# Reading a nanobody interface on a Nocardia enzyme

The target is a probable F420-dependent enzyme of the PPOX class from Nocardia, possibly a single domain of it. The site combines strands, loops and helices, with hydrophobic side chains lying among charged ones.

Target sequence: MALTLQERQEFLAQPHIGALAVAVAPDRAPLNVPIWYQYEPGGELWILTGVESVKLRRLRDAGRFSLMAQVLEPTVRYVTAEGPITRVEPMTDAMHREMAARYLPPDKVDPYLKFAESHGDQVAVFMRPEKWLSADLGDLSELG

Starting nanobody, 112 residues: EVQLVESGGGLVQAGGSLRLSCVASGITLSKRFLAWYRQPPGNERDWVATILDDSTYYADSVKGRFTVSRDNAKNTLYLQMNSLEPEDTATYYCWDLKNKIWGQGTLVTVSS

Every structure and binding outcome here is computed, and none comes from an assay. Numbering is sequential along each chain, without an antibody scheme. Each design makes swaps in the working design, the best so far, and is compared with it.

## p.Asp53Trp

Does this CDR2 swap favour or disfavour binding?

Prediction: It disfavours binding. Binder Asp53 forms a salt bridge with target Arg60, which a bulky, neutral tryptophan cannot replace. The variant has no reliable pose, and the starting design stays.

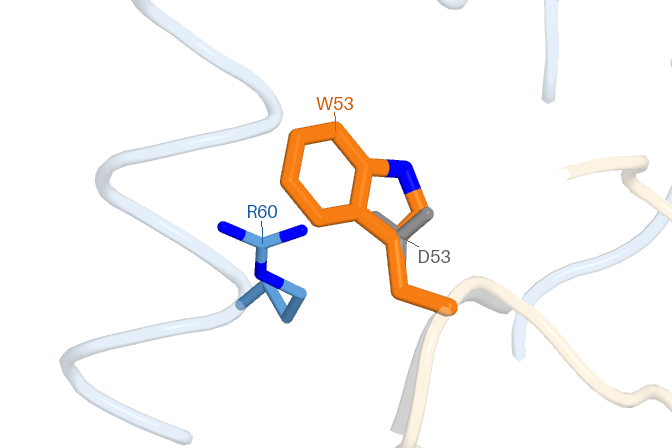
The p.Asp53Trp swap, overlaid on the earlier pose near target Arg60, with the old side chain gray, the new orange and target residues blue. Dashes in these pictures mark polar contacts in a single prediction; only those that persist from model to model count as bonds in the text.

## p.Asp53Gly + p.Tyr58Val + p.Lys100Asn

Is binding lower or higher after these swaps?

Prediction: Much lower. Binder Asp53 and Lys100 give up the charges that pair with target Arg60 and Asp121, while binder Tyr58 only grazes target Thr86 to begin with. The lost bridges may matter, but the pose is uncertain and no swap can be singled out.

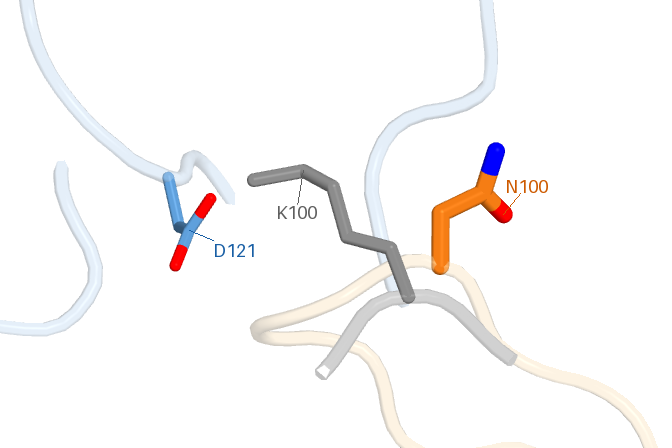
The p.Lys100Asn swap, overlaid on the earlier pose near target Asp121.

## p.Asp53Glu

Would a longer acid be expected to raise or lower binding?

Prediction: Lower it, most likely. Glutamate keeps the charge, yet yields no dependable pose. In the starting arrangement, the bridge to target Arg60 may need aspartate's shorter reach.

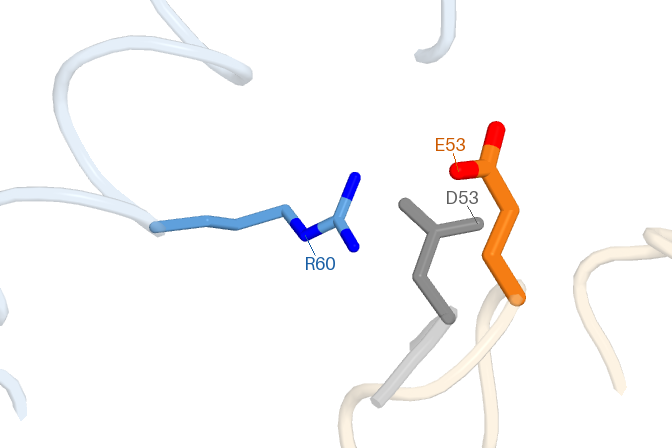
The p.Asp53Glu swap with target Arg60.

## p.Ser55Leu + p.Tyr57Phe + p.Leu97Asn

Does this variant gain or lose affinity?

Prediction: It gains affinity and becomes the working design. In CDR2, Leu55 lies against target Arg57 and Arg60, where serine hardly reached Arg60. Binder Phe57 trades target Ile85 and Arg87 for Leu56 and Arg60, keeping Val88. In CDR3, Asn97 hydrogen-bonds to target Asp121, replacing leucine's contacts with Val51 and Asp121.

The pose also shifts: binder Arg32 loses its bonds to target Val51 and Glu52 but escapes the like charge of Arg60. Better hydrophobic cover of the helix may help, though the swaps share the credit.

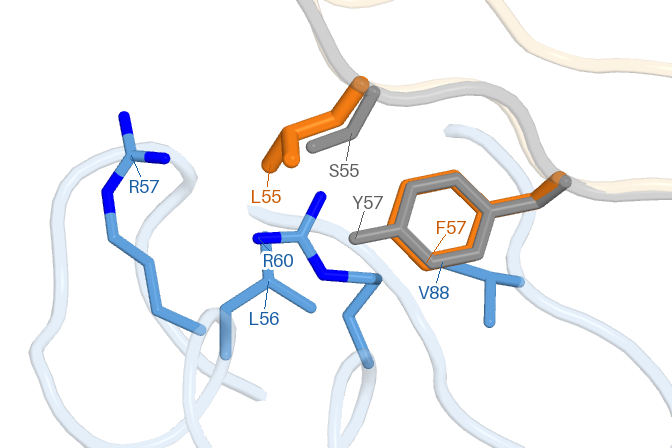
The p.Tyr57Phe and p.Ser55Leu swaps near target Leu56, Arg57, Arg60 and Val88, with the old binder overlaid on the new pose.

## p.Ala35Pro + p.Asp54Ser

Is this pair likely to hurt the interaction?

Prediction: Yes, severely. Binder Ala35 rests on target Pro90, and binder Asp54 bridges to target Arg57. Proline could distort the backbone and serine removes the charge, but without a trustworthy pose either could be responsible.

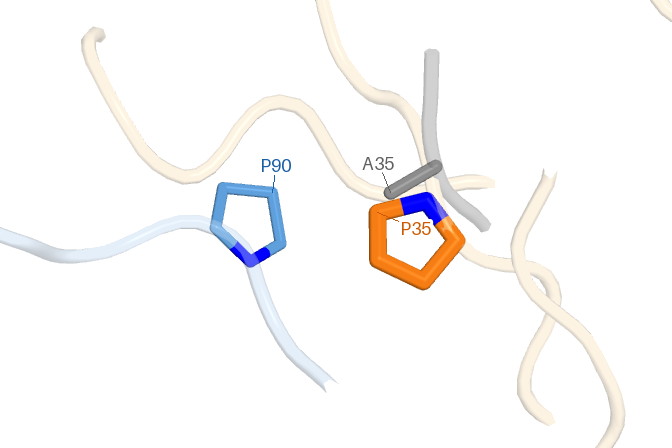
The p.Ala35Pro swap with target Pro90.

## p.Leu52Ile

Does moving a branch in this CDR2 side chain favour binding?

Prediction: It favours binding, and isoleucine is carried forward. Both residues touch target Val51, so the contacts do not explain the gain.

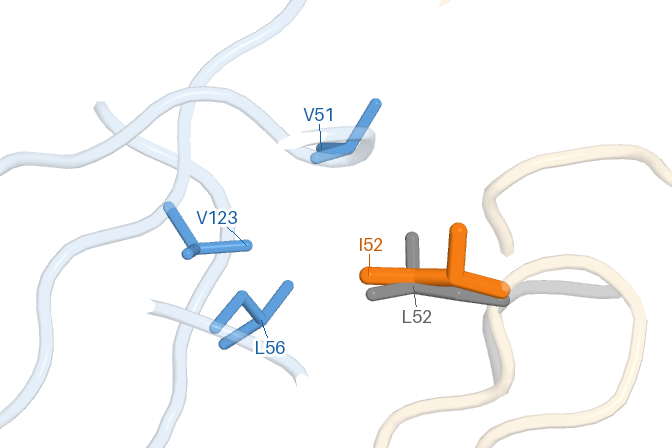
The p.Leu52Ile swap with target Val51, Leu56 and Val123.

## p.Phe33Leu

Is binding lower or higher without this CDR1 ring?

Prediction: Much higher, so Leu33 joins the working design. Leucine keeps phenylalanine's contacts with target Pro90, Asp121 and Val123, though not Val51. Binder Asn97 now reaches target Pro90, while binder Asp60 loses a bridge to target Arg128. A smaller hydrophobic side chain probably lets the surfaces settle together.

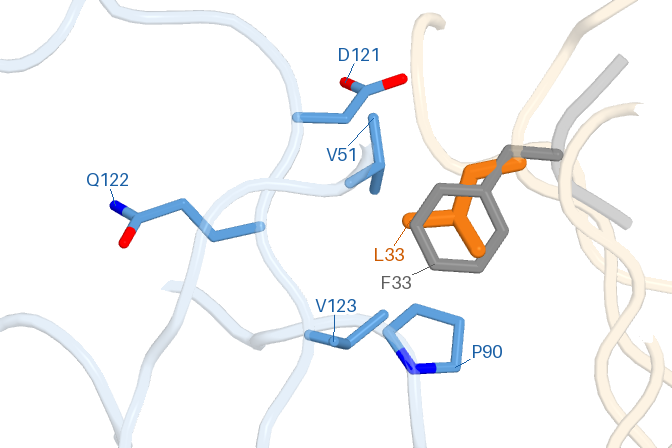
The p.Phe33Leu swap with target Val51, Pro90, Asp121, Gln122 and Val123.

## p.Lys98Arg

Would this CDR3 swap raise or lower binding?

Prediction: Neither, most likely. Arginine forms a salt bridge with target Asp121, which lysine only brushes. The cost of shedding water may offset that bridge. Lys98 stays.

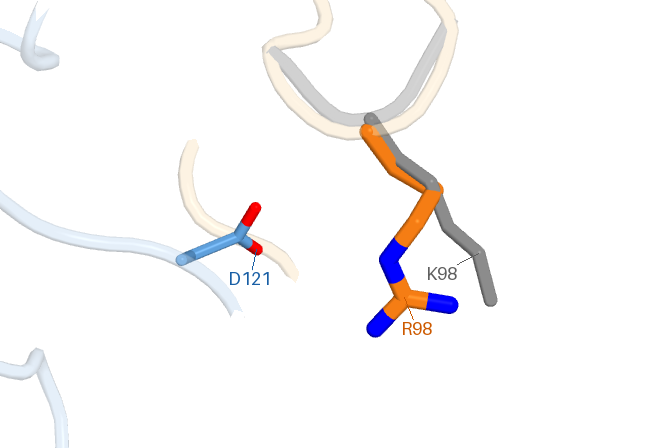
The p.Lys98Arg swap with target Asp121.

## p.Leu33Val + p.Leu55Val + p.Phe57Val

Does the binder gain or lose affinity with these valines?

Prediction: Affinity is about conserved, and the working design stands. Binder position 33 loses target Val123, position 55 moves from target Leu56 and Arg57 to Arg60, and position 57 loses target Leu56. Binder Asn97 also drops its hydrogen bond. New contacts may compensate: binder Arg32 bridges to target Glu52, and binder Tyr37 meets target Glu89.

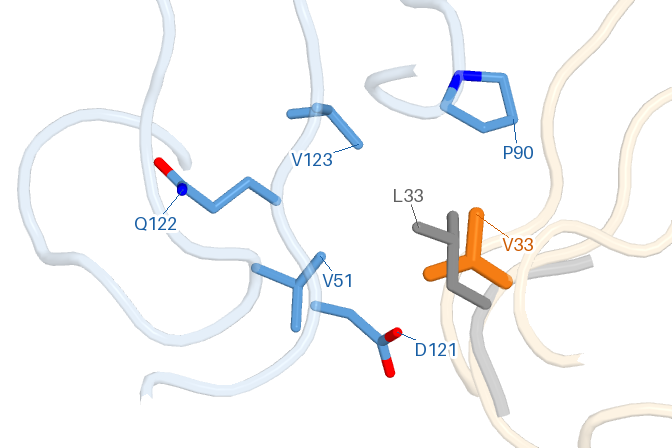
The p.Leu33Val swap with target Val51, Pro90, Asp121, Gln122 and Val123.

## p.Leu55Lys + p.Phe57Tyr

Are these CDR2 swaps likely to hurt the interaction?

Prediction: No, it probably stays the same, and neither is kept. Both positions let go of target Leu56, binder Lys55 sits by the like charge of target Arg60, and binder Trp47 loses its hydrogen bond to the target Val88 backbone. These apparent costs leave the tie unexplained.

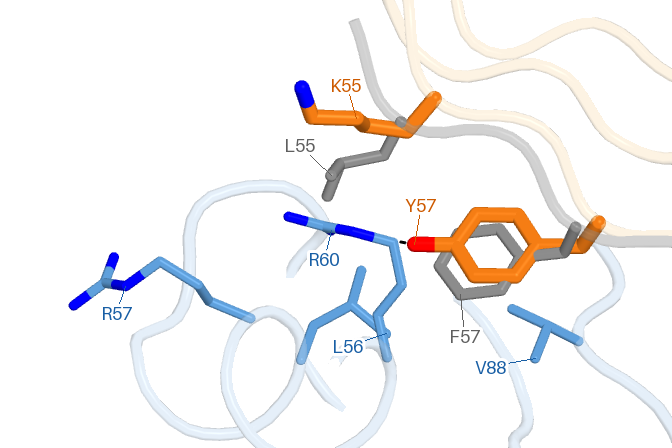
The p.Phe57Tyr and p.Leu55Lys swaps with target Leu56, Arg57, Arg60 and Val88.

## p.Ile52Thr + p.Asp53Arg

Does this pair favour or disfavour binding?

Prediction: It favours binding, and both swaps are carried forward. Binder Thr52 keeps isoleucine's contact with target Val51. Binder Asp53 no longer has a steady partner in this pose, whereas Arg53 bridges to target Glu52. That pairing plausibly helps, although the swaps are not separated and binder Asp54 now lies near the same acid.

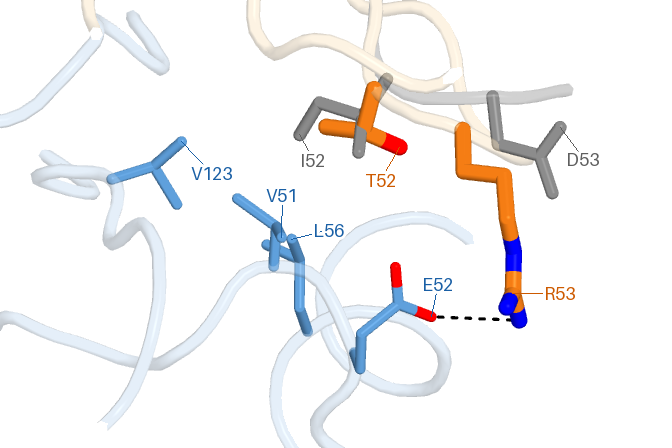
The p.Ile52Thr and p.Asp53Arg swaps with target Val51, Glu52, Leu56 and Val123.

## p.Phe57Tyr

Is binding lower or higher with this swap alone?

Prediction: Lower, so phenylalanine stays. Tyrosine touches the same target residues, Leu56, Arg60 and Val88, but binder Leu55 slides from target Leu56 and Arg57 to Arg60. The hydroxyl may disturb the local fit, a cost not apparent earlier alongside binder Lys55.

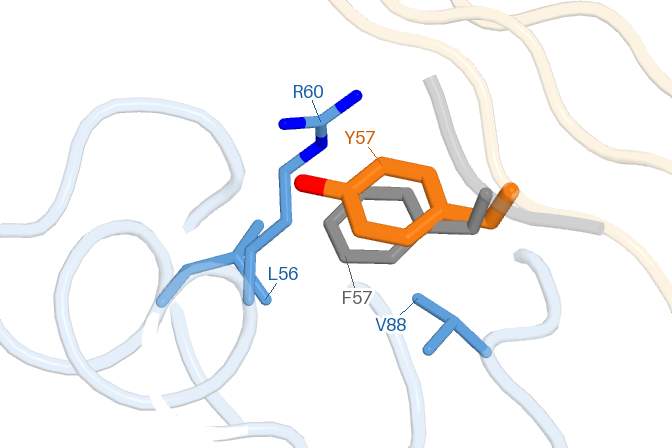
The p.Phe57Tyr swap with target Leu56, Arg60 and Val88.

## p.Arg53His

Would histidine here raise or lower binding?

Prediction: It would likely leave binding unchanged. A hydrogen bond replaces the salt bridge to target Glu52, suggesting that a polar partner is enough. Binder Arg53 stays.

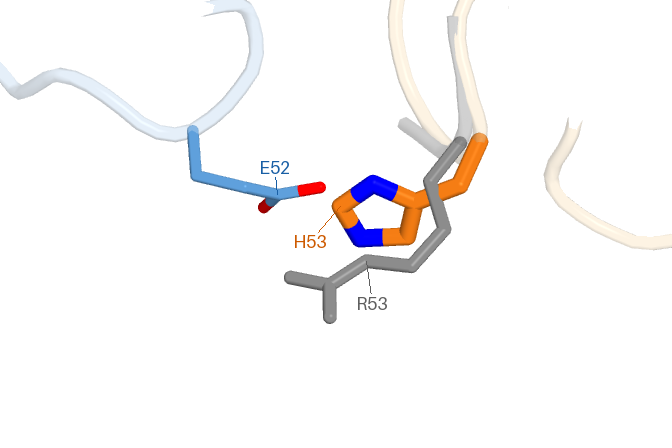
The p.Arg53His swap with target Glu52.

## p.Thr50Val + p.Phe57Met

Does this CDR2 variant gain or lose affinity?

Prediction: It loses affinity and is set aside. Binder Val50 touches target Val88 and Pro90 but lacks the hydroxyl threonine offers to the Val88 backbone. Binder Met57 keeps target Arg60 and Val88 but misses Leu56, and binder Asp54 loses its bridge to target Arg57. Any of these losses could contribute.

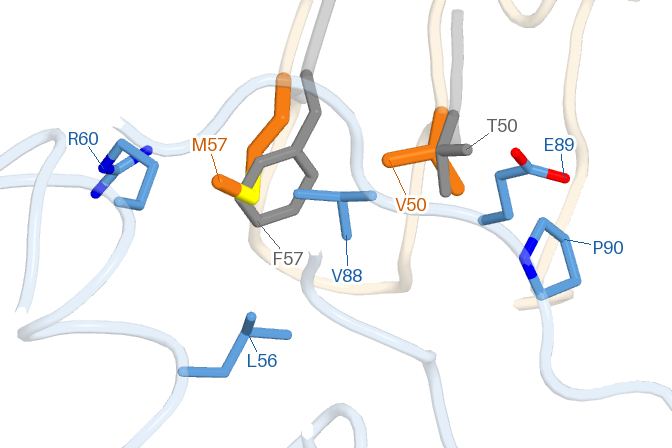
The p.Phe57Met and p.Thr50Val swaps with target Leu56, Arg60, Val88, Glu89 and Pro90.

## p.Lys100Ser

Is this CDR3 swap likely to hurt the interaction?

Prediction: No, it probably changes little. Binder Lys100 now merely skims target Met91 and Asp93, so little seems lost when serine makes no lasting contact. Lysine stays.

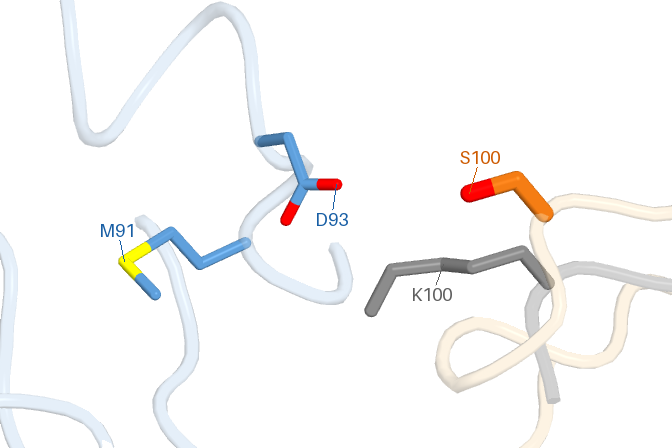
The p.Lys100Ser swap with target Met91 and Asp93.

## p.Phe57Arg

Does a positive charge here favour or disfavour binding?

Prediction: It strongly disfavours binding. The binder's new arginine keeps target Val88 and hydrogen-bonds to the target Ile85 backbone, but abandons Leu56 and Arg60. Binder Asp54 and Leu55 both shift from target Arg57 to Arg60. Charge probably suits this hydrophobic, arginine-flanked patch poorly.

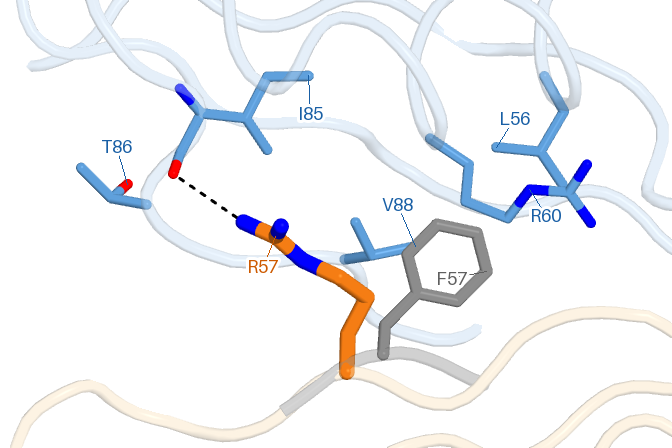
The p.Phe57Arg swap with target Leu56, Arg60, Ile85, Thr86 and Val88.

## p.Thr56Tyr

Is binding lower or higher with a larger residue at this CDR2 position?

Prediction: Essentially the same. Both side chains only graze target Arg60, so the ring seems to add little. Threonine stays.

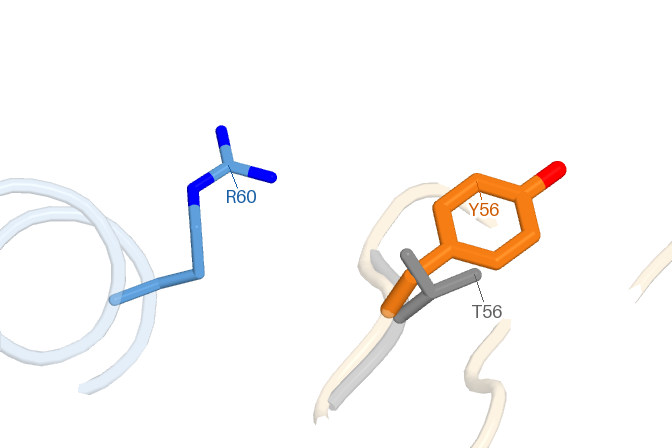
The p.Thr56Tyr swap with target Arg60.

## What this target wants

The best design carries p.Phe33Leu + p.Leu52Thr + p.Asp53Arg + p.Ser55Leu + p.Tyr57Phe + p.Leu97Asn. Its interface is modelled with confidence, and it is predicted to bind far better than the start.

Final sequence: EVQLVESGGGLVQAGGSLRLSCVASGITLSKRLLAWYRQPPGNERDWVATITRDLTFYADSVKGRFTVSRDNAKNTLYLQMNSLEPEDTATYYCWDNKNKIWGQGTLVTVSS

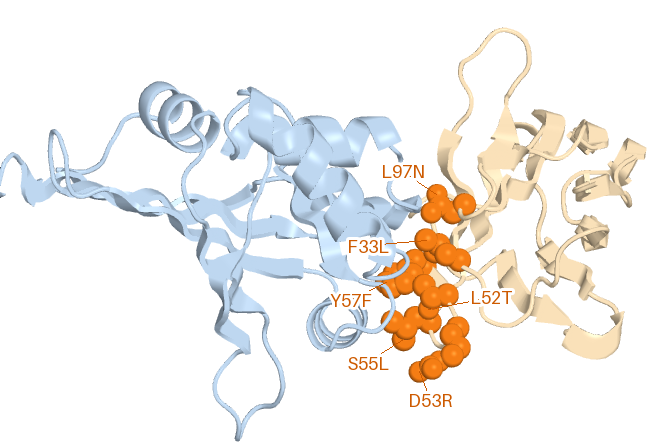
The final complex, with the target pale blue, the binder pale orange and side chains that differ from the start as orange spheres.

The predictions favor a modest hydrophobic side chain at binder position 33, where leucine meets target Val51, Pro90, Asp121 and Val123. At binder position 57 they favor phenylalanine, spanning target Leu56, Arg60 and Val88, with binder Leu55 covering the helix alongside. Binder Ala35, Trp95 and Asn97 gather around target Pro90.

Polar contacts complete the modelled fit. Binder Thr50 and framework Trp47 hydrogen-bond to the target Val88 backbone, and framework Tyr37 to target Glu89. Binder position 53 suits arginine or histidine facing target Glu52, while binder Asp54 pairs with target Arg57.

The predictions argue against phenylalanine at binder position 33 and against arginine or, less strongly, tyrosine at 57. Proline at 35, serine at 54, valine at 50 and methionine at 57 deserve caution, though each appears only in combination. In this pose, the swaps tried at binder positions 56, 98 and 100 offer little predicted gain.